# Side-chain replacements in a minibinder for methyl-CpG-binding domain protein 4

Target, methyl-CpG-binding domain protein 4: MSRSGIKLLEHMRKIGRSVKKILADFFVKFPTPQATLAAEPSDISKILTPLGLQDKKARIILRFCDEYINKNWKYPIQLHGIGKYGNDSYRIFCVNEWKQVSPKDHMLEKYHEWLKTTFR

Starting binder: MSEFEKIMKKAAKENSTEMIKFLFLFGAEEVYYEKLEELEDIEDEEEYNEKKFEVNGQFLFILFVLIP

Structure prediction before any mutation:
Amino acid sequence: MSRSGIKLLEHMRKIGRSVKKILADFFVKFPTPQATLAAEPSDISKILTPLGLQDKKARIILRFCDEYINKNWKYPIQLHGIGKYGNDSYRIFCVNEWKQVSPKDHMLEKYHEWLKTTFR
Amino acid sequence: MSEFEKIMKKAAKENSTEMIKFLFLFGAEEVYYEKLEELEDIEDEEEYNEKKFEVNGQFLFILFVLIP
Repeated sequence: MSRSGIKLLEHMRKIGRSVKKILADFFVKFPTPQATLAAEPSDISKILTPLGLQDKKARIILRFCDEYINKNWKYPIQLHGIGKYGNDSYRIFCVNEWKQVSPKDHMLEKYHEWLKTTFR
Repeated sequence: MSEFEKIMKKAAKENSTEMIKFLFLFGAEEVYYEKLEELEDIEDEEEYNEKKFEVNGQFLFILFVLIP
């Protein structure tokens, strides 16, 4: 491992810890879809600023949360803002239907292959 | 070499996009299971399912908003 490779691995570990902290902080601020829906749109946009497109993302999230709570649905692809990636993730992680899922996302595919080799 | 280490090296060589997706997916999974662990002591099945429904919603939120 070259010196440049060692520094890069250290940088990626730091990013990973930062990502987990950001996710945990979001759960503190918005612990439920109901709490998210009750928040001011500007408060949602503000916390999303580091990701960019924060106003658009806030509108999408608010509509998603409303539909998640109030719409009659079975799979989240029926909800605003959810595509194949989110629907596949839900079926893999939330309802244990991974054997029926064929992910197209490269990283989700990698995880799915791990499940297949681990739990045959 | 672990599958995680291989993915990290590949992402570093190609572009941060796949690395960022992997880190968010991995981090989101860890946070999700930590939240599910908080529900383990709930004995009432209806209360457990209601709490899990809430946690699942925020997990989906994370996937859309935070994973590029």

All structures and effects on binding described here are computed predictions, not measurements.

## Tyr32Phe + Phe59Met + Leu66Pro

Do these replacements reduce binding? Yes, the prediction is that they do. Originally, binder Tyr32 and Phe59 meet target Phe93 and Cys94, while binder Leu66 meets target Leu23, Phe26 and Leu51. The new design cannot be placed reliably, so its contacts are unknown. Proline may disturb the third helix, but it is not tested alone. The starting binder remains the current lead.

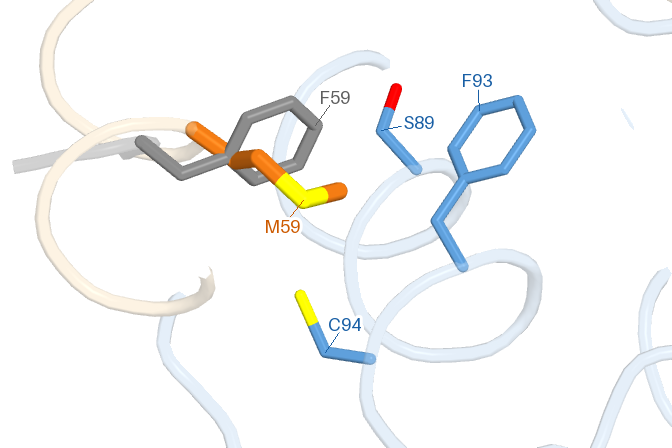
Phe59Met beside target Ser89, Phe93 and Cys94, with the old side chain gray, the new one orange and target residues blue. Here and below, any dashes link polar atoms that lie close in one sampled model; the text follows the consensus of the predictions, so the two can differ.

## Leu23Gly + Glu54Gln

Determine whether binding rises after this pair. Predicted binding rises, and both replacements are carried forward. Binder Leu23 rested on target Ile15, whereas glycine only grazes that helix. Binder Gln54 keeps the contact with target Thr32 and adds Pro33. Either reduced bulk or the neutral amide could be responsible.

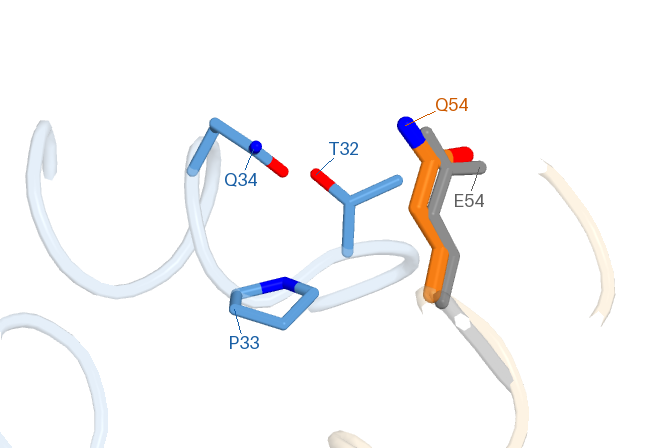
Glu54Gln beside target Thr32, Pro33 and Gln34.

## Glu30Val

Does this make a better binder? No, a worse one in the model, so the current lead stays. Binder Glu30 lay against target Lys20, while valine finds no lasting partner. A short, nonpolar side chain probably suits this positive neighbor less well than an acid does.

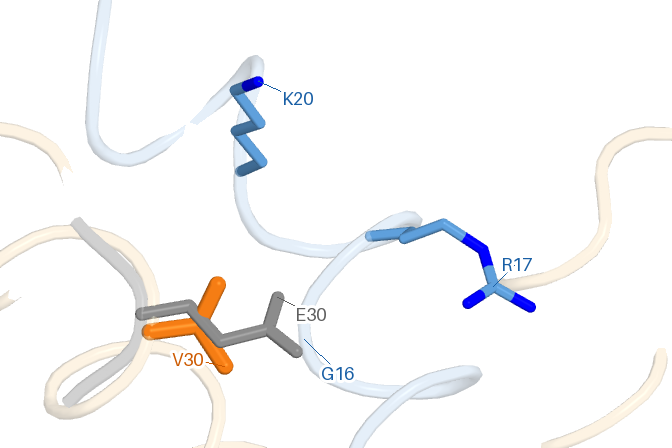
Glu30Val with target Gly16, Arg17 and Lys20.

## Phe61Gly

Is this a stronger binder, a weaker one, or no change? Essentially no change is predicted, and glutamine and glycine from the earlier pair remain the only replacements kept. Binder Phe61 touched target Ile61, which glycine merely brushes. Binder Phe64 gains target Tyr85 and Gly86 while losing Gly81, perhaps offsetting the missing ring.

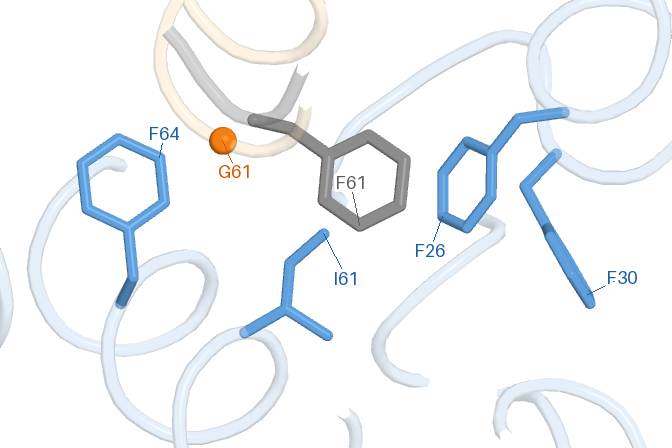
Phe61Gly among target Phe26, Phe30, Ile61 and Phe64.

## Phe4His + Glu18Asp

Does this pair reduce binding? Yes, modelled binding drops, and neither is kept. Binder Phe4 covered target Ile22, Pro50 and Leu51, a nonpolar patch that histidine leaves. Binder Glu18 hydrogen-bonded to target His106, whereas the shorter aspartate touches Met107 instead. Either loss could matter.

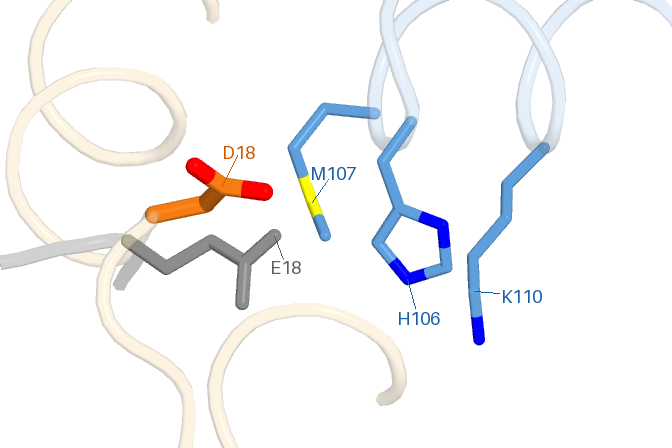
Glu18Asp near target His106, Met107 and Lys110.

## Leu25Val + Asn56Tyr

Determine whether binding rises here. No, it is predicted to fall sharply, and the current lead stands. Binder Leu25 reached target Phe93, Met107 and Leu108, and binder Asn56 touched target Cys94. No trustworthy arrangement emerges afterward. Valine's shorter reach and tyrosine's bulk are both plausible causes.

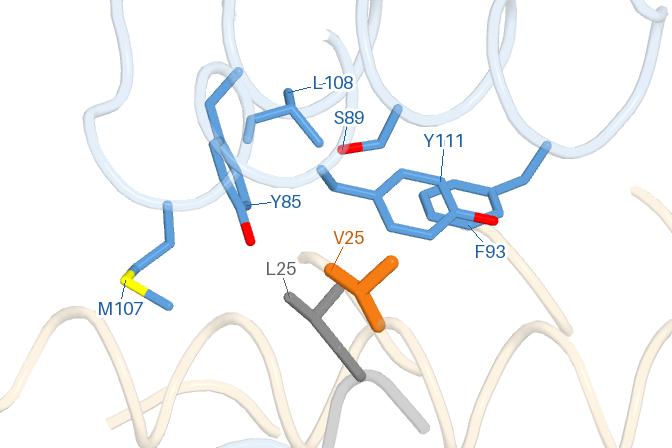
Leu25Val with target Tyr85, Ser89, Phe93, Met107, Leu108 and Tyr111.

## Phe4Leu + Phe59His + Val65Met

Do these improve the binder? No, it is predicted to be worse, so they are dropped. Binder Leu4 loses the nonpolar patch, and binder His59 keeps target Cys94 but loses Phe93. Binder Met65 retains target Leu48, trading Ile61 for Leu23 and Leu51. Their separate effects are unknown.

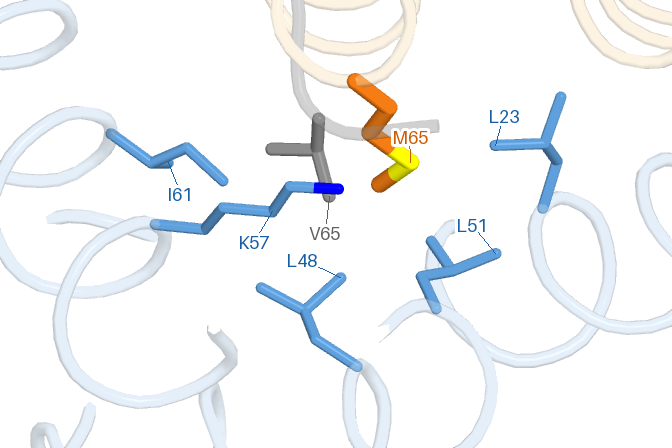
Val65Met among target Leu23, Leu48, Leu51, Lys57 and Ile61.

## Phe22Ala

Stronger binder, weaker binder, or no change? A much stronger binder is predicted, and it becomes the current lead. Binder Phe22 touched target Met12, Met107 and Lys110, and alanine still meets both methionines. Elsewhere, binder Lys21 gains target Tyr85 and binder Phe24 gains target Leu23, though some other contacts go. The ring probably crowded this spot, and a methyl group may let the second helix seat better.

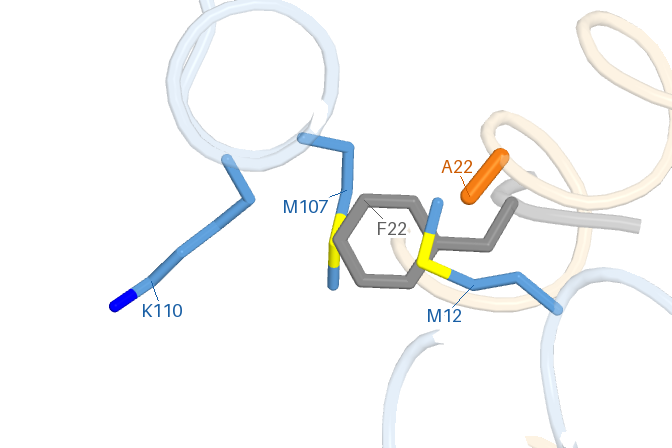
Phe22Ala beside target Met12, Met107 and Lys110.

## Ile7Phe + Tyr32Arg

Does this pair reduce binding? No, predicted binding holds, and the current lead is unchanged. Binder Phe7 extends isoleucine's contact with target Ile22 to Ser18 and Val19. Binder Arg32 stays against target Cys94 and adds a hydrogen bond to the Phe93 backbone. Losses elsewhere, including binder Met8 against target Leu51, may cancel these gains.

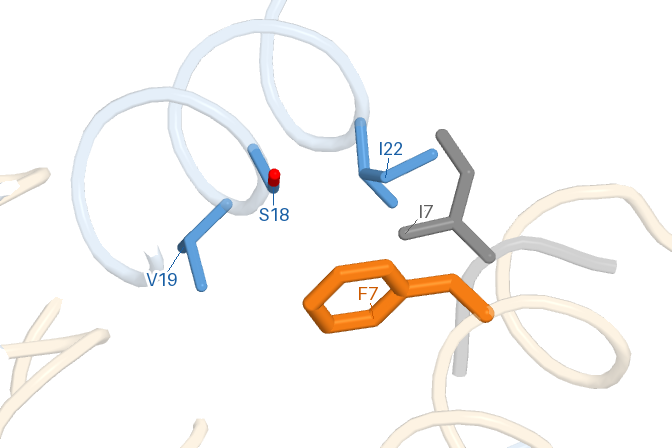
Ile7Phe with target Ser18, Val19 and Ile22.

## Tyr32Arg + Phe61Met + Phe64Leu

Determine whether binding rises with these together. Yes, it rises in the model, and all three join the current lead. Binder Arg32 again bonds to the backbone of target Phe93. Binder Met61 keeps target Phe26 and Thr36, exchanging Phe30 and Ile61 for Pro33, Phe64 and Cys65. Binder Leu64 holds target Phe64, Gly81 and Ile82 but releases Ile60 and Ile61. Flexible nonpolar chains may fit here better than rings, although no single replacement can take the credit.

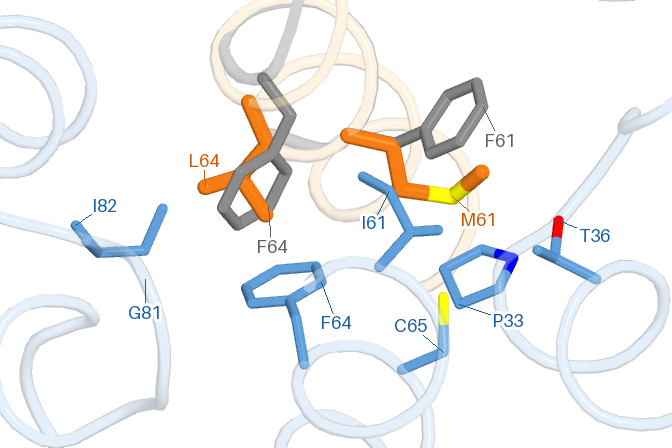
Phe61Met + Phe64Leu among target Pro33, Thr36, Ile61, Phe64, Cys65, Gly81 and Ile82.

## Leu25Met + Glu34Gln

Does this pair make a better binder? No, the prediction is about the same, and neither is adopted. Binder Met25 adds target Tyr85 and Leu108 to leucine's contact with Phe93. At binder position 34, a salt bridge to target Lys20 becomes a neutral hydrogen bond. Extra nonpolar contact may balance the lost charge attraction.

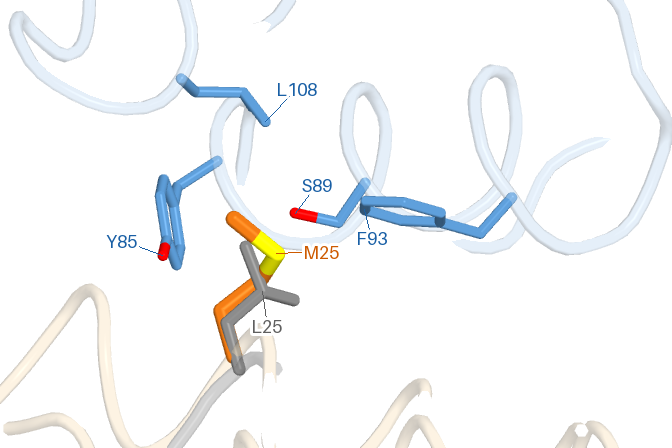
Leu25Met with target Tyr85, Ser89, Phe93 and Leu108.

## Phe4Asp + Phe53Leu

Is the result stronger, weaker, or unchanged? Predicted binding is roughly unchanged, so the current lead stays. Binder Asp4 keeps target Ile22, loses Leu51 and approaches the like-charged Asp25. Binder Leu53 preserves its backbone hydrogen bond to target Tyr68 but loses Trp73. Binder Met8 picks up target Ile22 and Leu51, possibly standing in for Phe4.

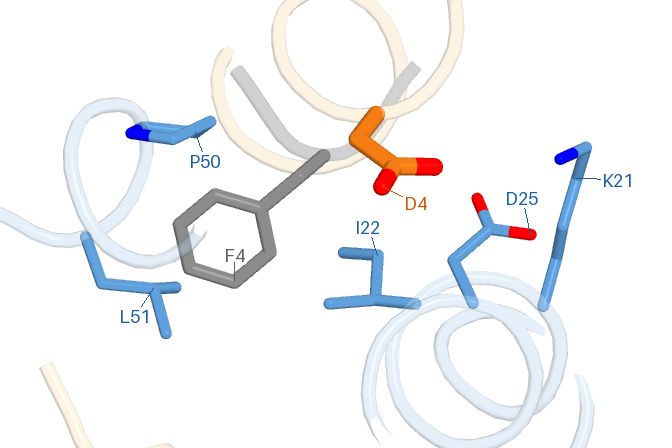
Phe4Asp near target Lys21, Ile22, Asp25, Pro50 and Leu51.

## Val65Ile

Does this replacement reduce binding? No, it is predicted to increase it, and is carried forward. Binder Ile65 keeps valine's contacts with target Phe26, Leu48 and Ile61 and its backbone hydrogen bond to Lys57, then adds Leu23. One extra carbon seems to fill the pocket better. Methionine also reached target Leu23 in an earlier design but gave up Ile61, so the branched shape may matter.

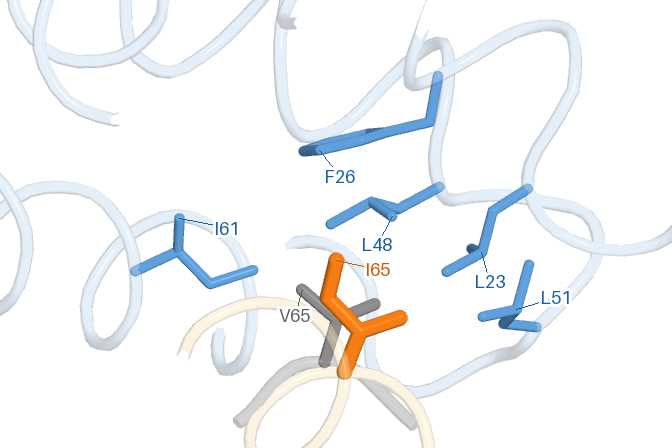
Val65Ile among target Leu23, Phe26, Leu48, Leu51 and Ile61.

## Met19Arg + Leu60Gln + Leu63Tyr

Determine whether binding rises after these replacements. No, computed binding falls steeply, and all are discarded. Binder Met19 touched target Leu8, His11, Met12 and Met107, none of which arginine holds. Binder Gln60 bonds to the target Gly86 backbone but loses leucine's contacts with Tyr68 and Ile82. Binder Tyr63 hydrogen-bonds to target Ser89, which leucine only skimmed. The new polar bonds apparently cannot repay the lost nonpolar packing.

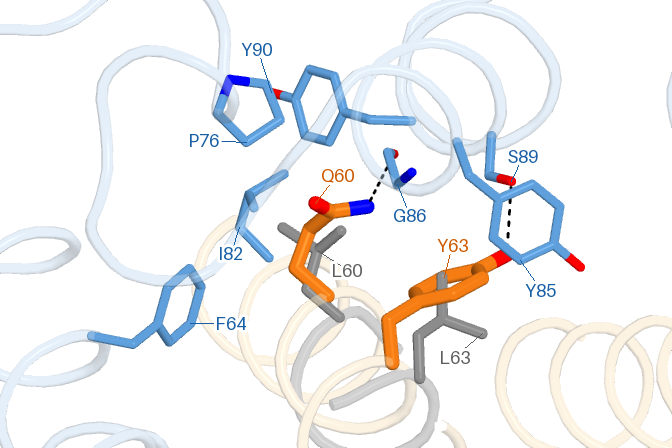
Leu60Gln + Leu63Tyr with target Phe64, Pro76, Ile82, Tyr85, Gly86, Ser89 and Tyr90.

## Ala22Tyr + Phe26Leu + Ile62Val

Do these make a better binder? No, the model favors the current lead over this weaker design. Binder Tyr22 adds target Tyr111, but returns a ring to where alanine outperformed phenylalanine. Binder Phe26 spanned target Met12, Phe93 and Tyr111, whereas leucine scarcely reaches Met12. Binder Val62 keeps target Leu23 and Phe27 but loses Val19. Crowding and lost packing could both contribute.

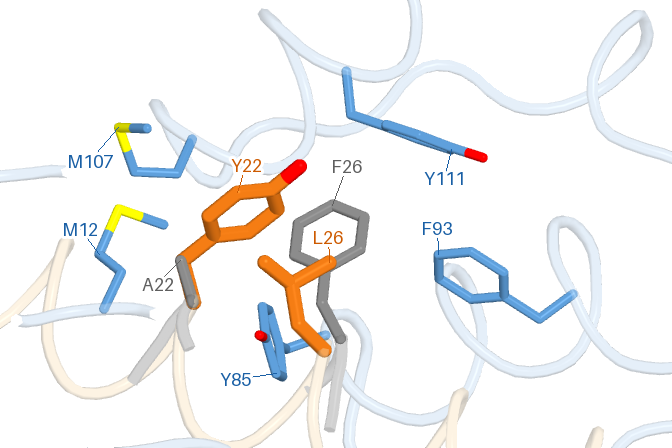
Ala22Tyr + Phe26Leu among target Met12, Tyr85, Phe93, Met107 and Tyr111.

## Arg32Met + Leu63Ser + Leu64Lys

Does this design bind more strongly, more weakly, or the same? Far more weakly, by prediction, so it is set aside. Binder Met32 loses arginine's hold on target Phe93 and Cys94, and binder Ser63 loses an already faint contact. Binder Lys64 bonds to the target Gly81 backbone and touches Ile60, but leaves Phe64 and Ile82. Placing a charge in this nonpolar site is probably part of the cost.

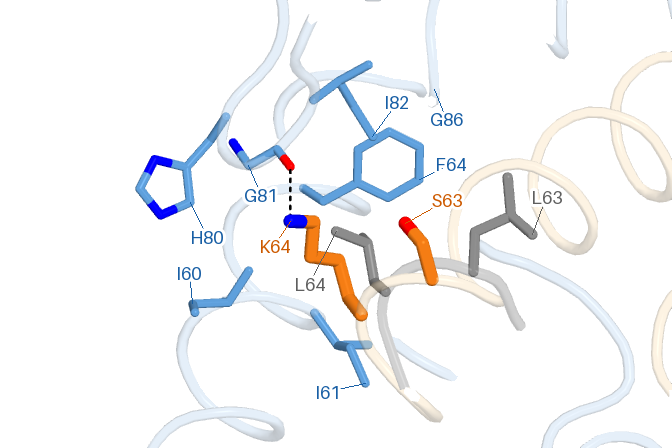
Leu64Lys + Leu63Ser with target Ile60, Ile61, Phe64, His80, Gly81, Ile82 and Gly86.

## Gly23Leu + Phe26Leu

Does this pair reduce binding? Yes, the predicted reduction is large, and the current lead stays. Binder Leu23, like glycine, makes only glancing contact with target Ile15 and Gly16. Binder Leu26 loses the ring's contacts with target Met12, Phe93 and Tyr111. Both replacements run against earlier favorable choices, but their shares cannot be separated.

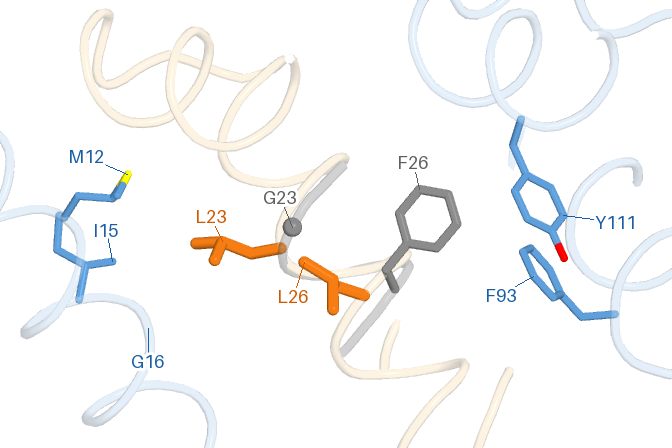
Phe26Leu + Gly23Leu with target Met12, Ile15, Gly16, Phe93 and Tyr111.

## The resulting design

The best design carries Phe22Ala + Leu23Gly + Tyr32Arg + Glu54Gln + Phe61Met + Phe64Leu + Val65Ile. Its interface is modelled confidently, and its predicted binding is far better than the starting binder's.

Final binder: MSEFEKIMKKAAKENSTEMIKAGFLFGAEEVRYEKLEELEDIEDEEEYNEKKFQVNGQFLMILLILIP

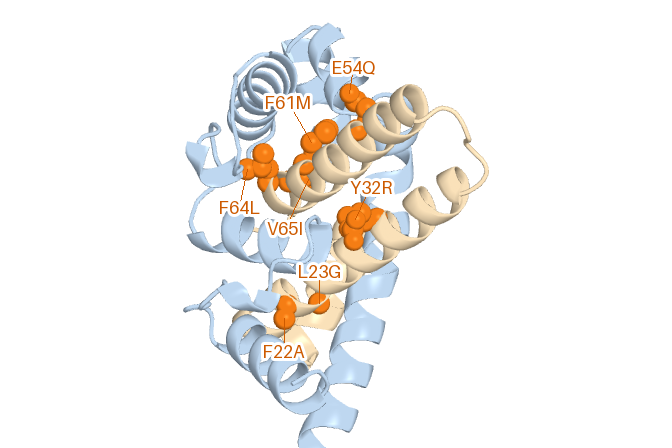
The whole final complex, with the target pale blue, the binder pale orange and side chains that differ from the start as orange spheres.

## What this target wants

On the binder's second helix, the predictions favor small residues amid larger nonpolar ones. Alanine at 22, facing target Met12 and Met107, has the clearest support. Glycine at 23, Met19 and Phe26 also look favorable, though they are only tested in combinations. Position 25 appears to accept leucine or methionine against target Phe93.

On the third helix, they favor nonpolar side chains: binder Phe59 against target Phe93, binder Leu60 and Leu64 around target Phe64 and Ile82, and especially binder Ile65 between target Leu23, Phe26, Leu48 and Ile61. Position 61 needs no ring.

Among polar binder residues, they favor keeping Glu30 near target Lys20 and, less certainly, Glu18 at target His106, Arg32 at the target Phe93 backbone and Gln54 by target Pro33.

The predictions argue against bulk at binder position 22 and, from combined replacements only, against bulk at 23, a smaller side chain at 26, proline at 66, and polar or charged residues at 19, 60 and 64.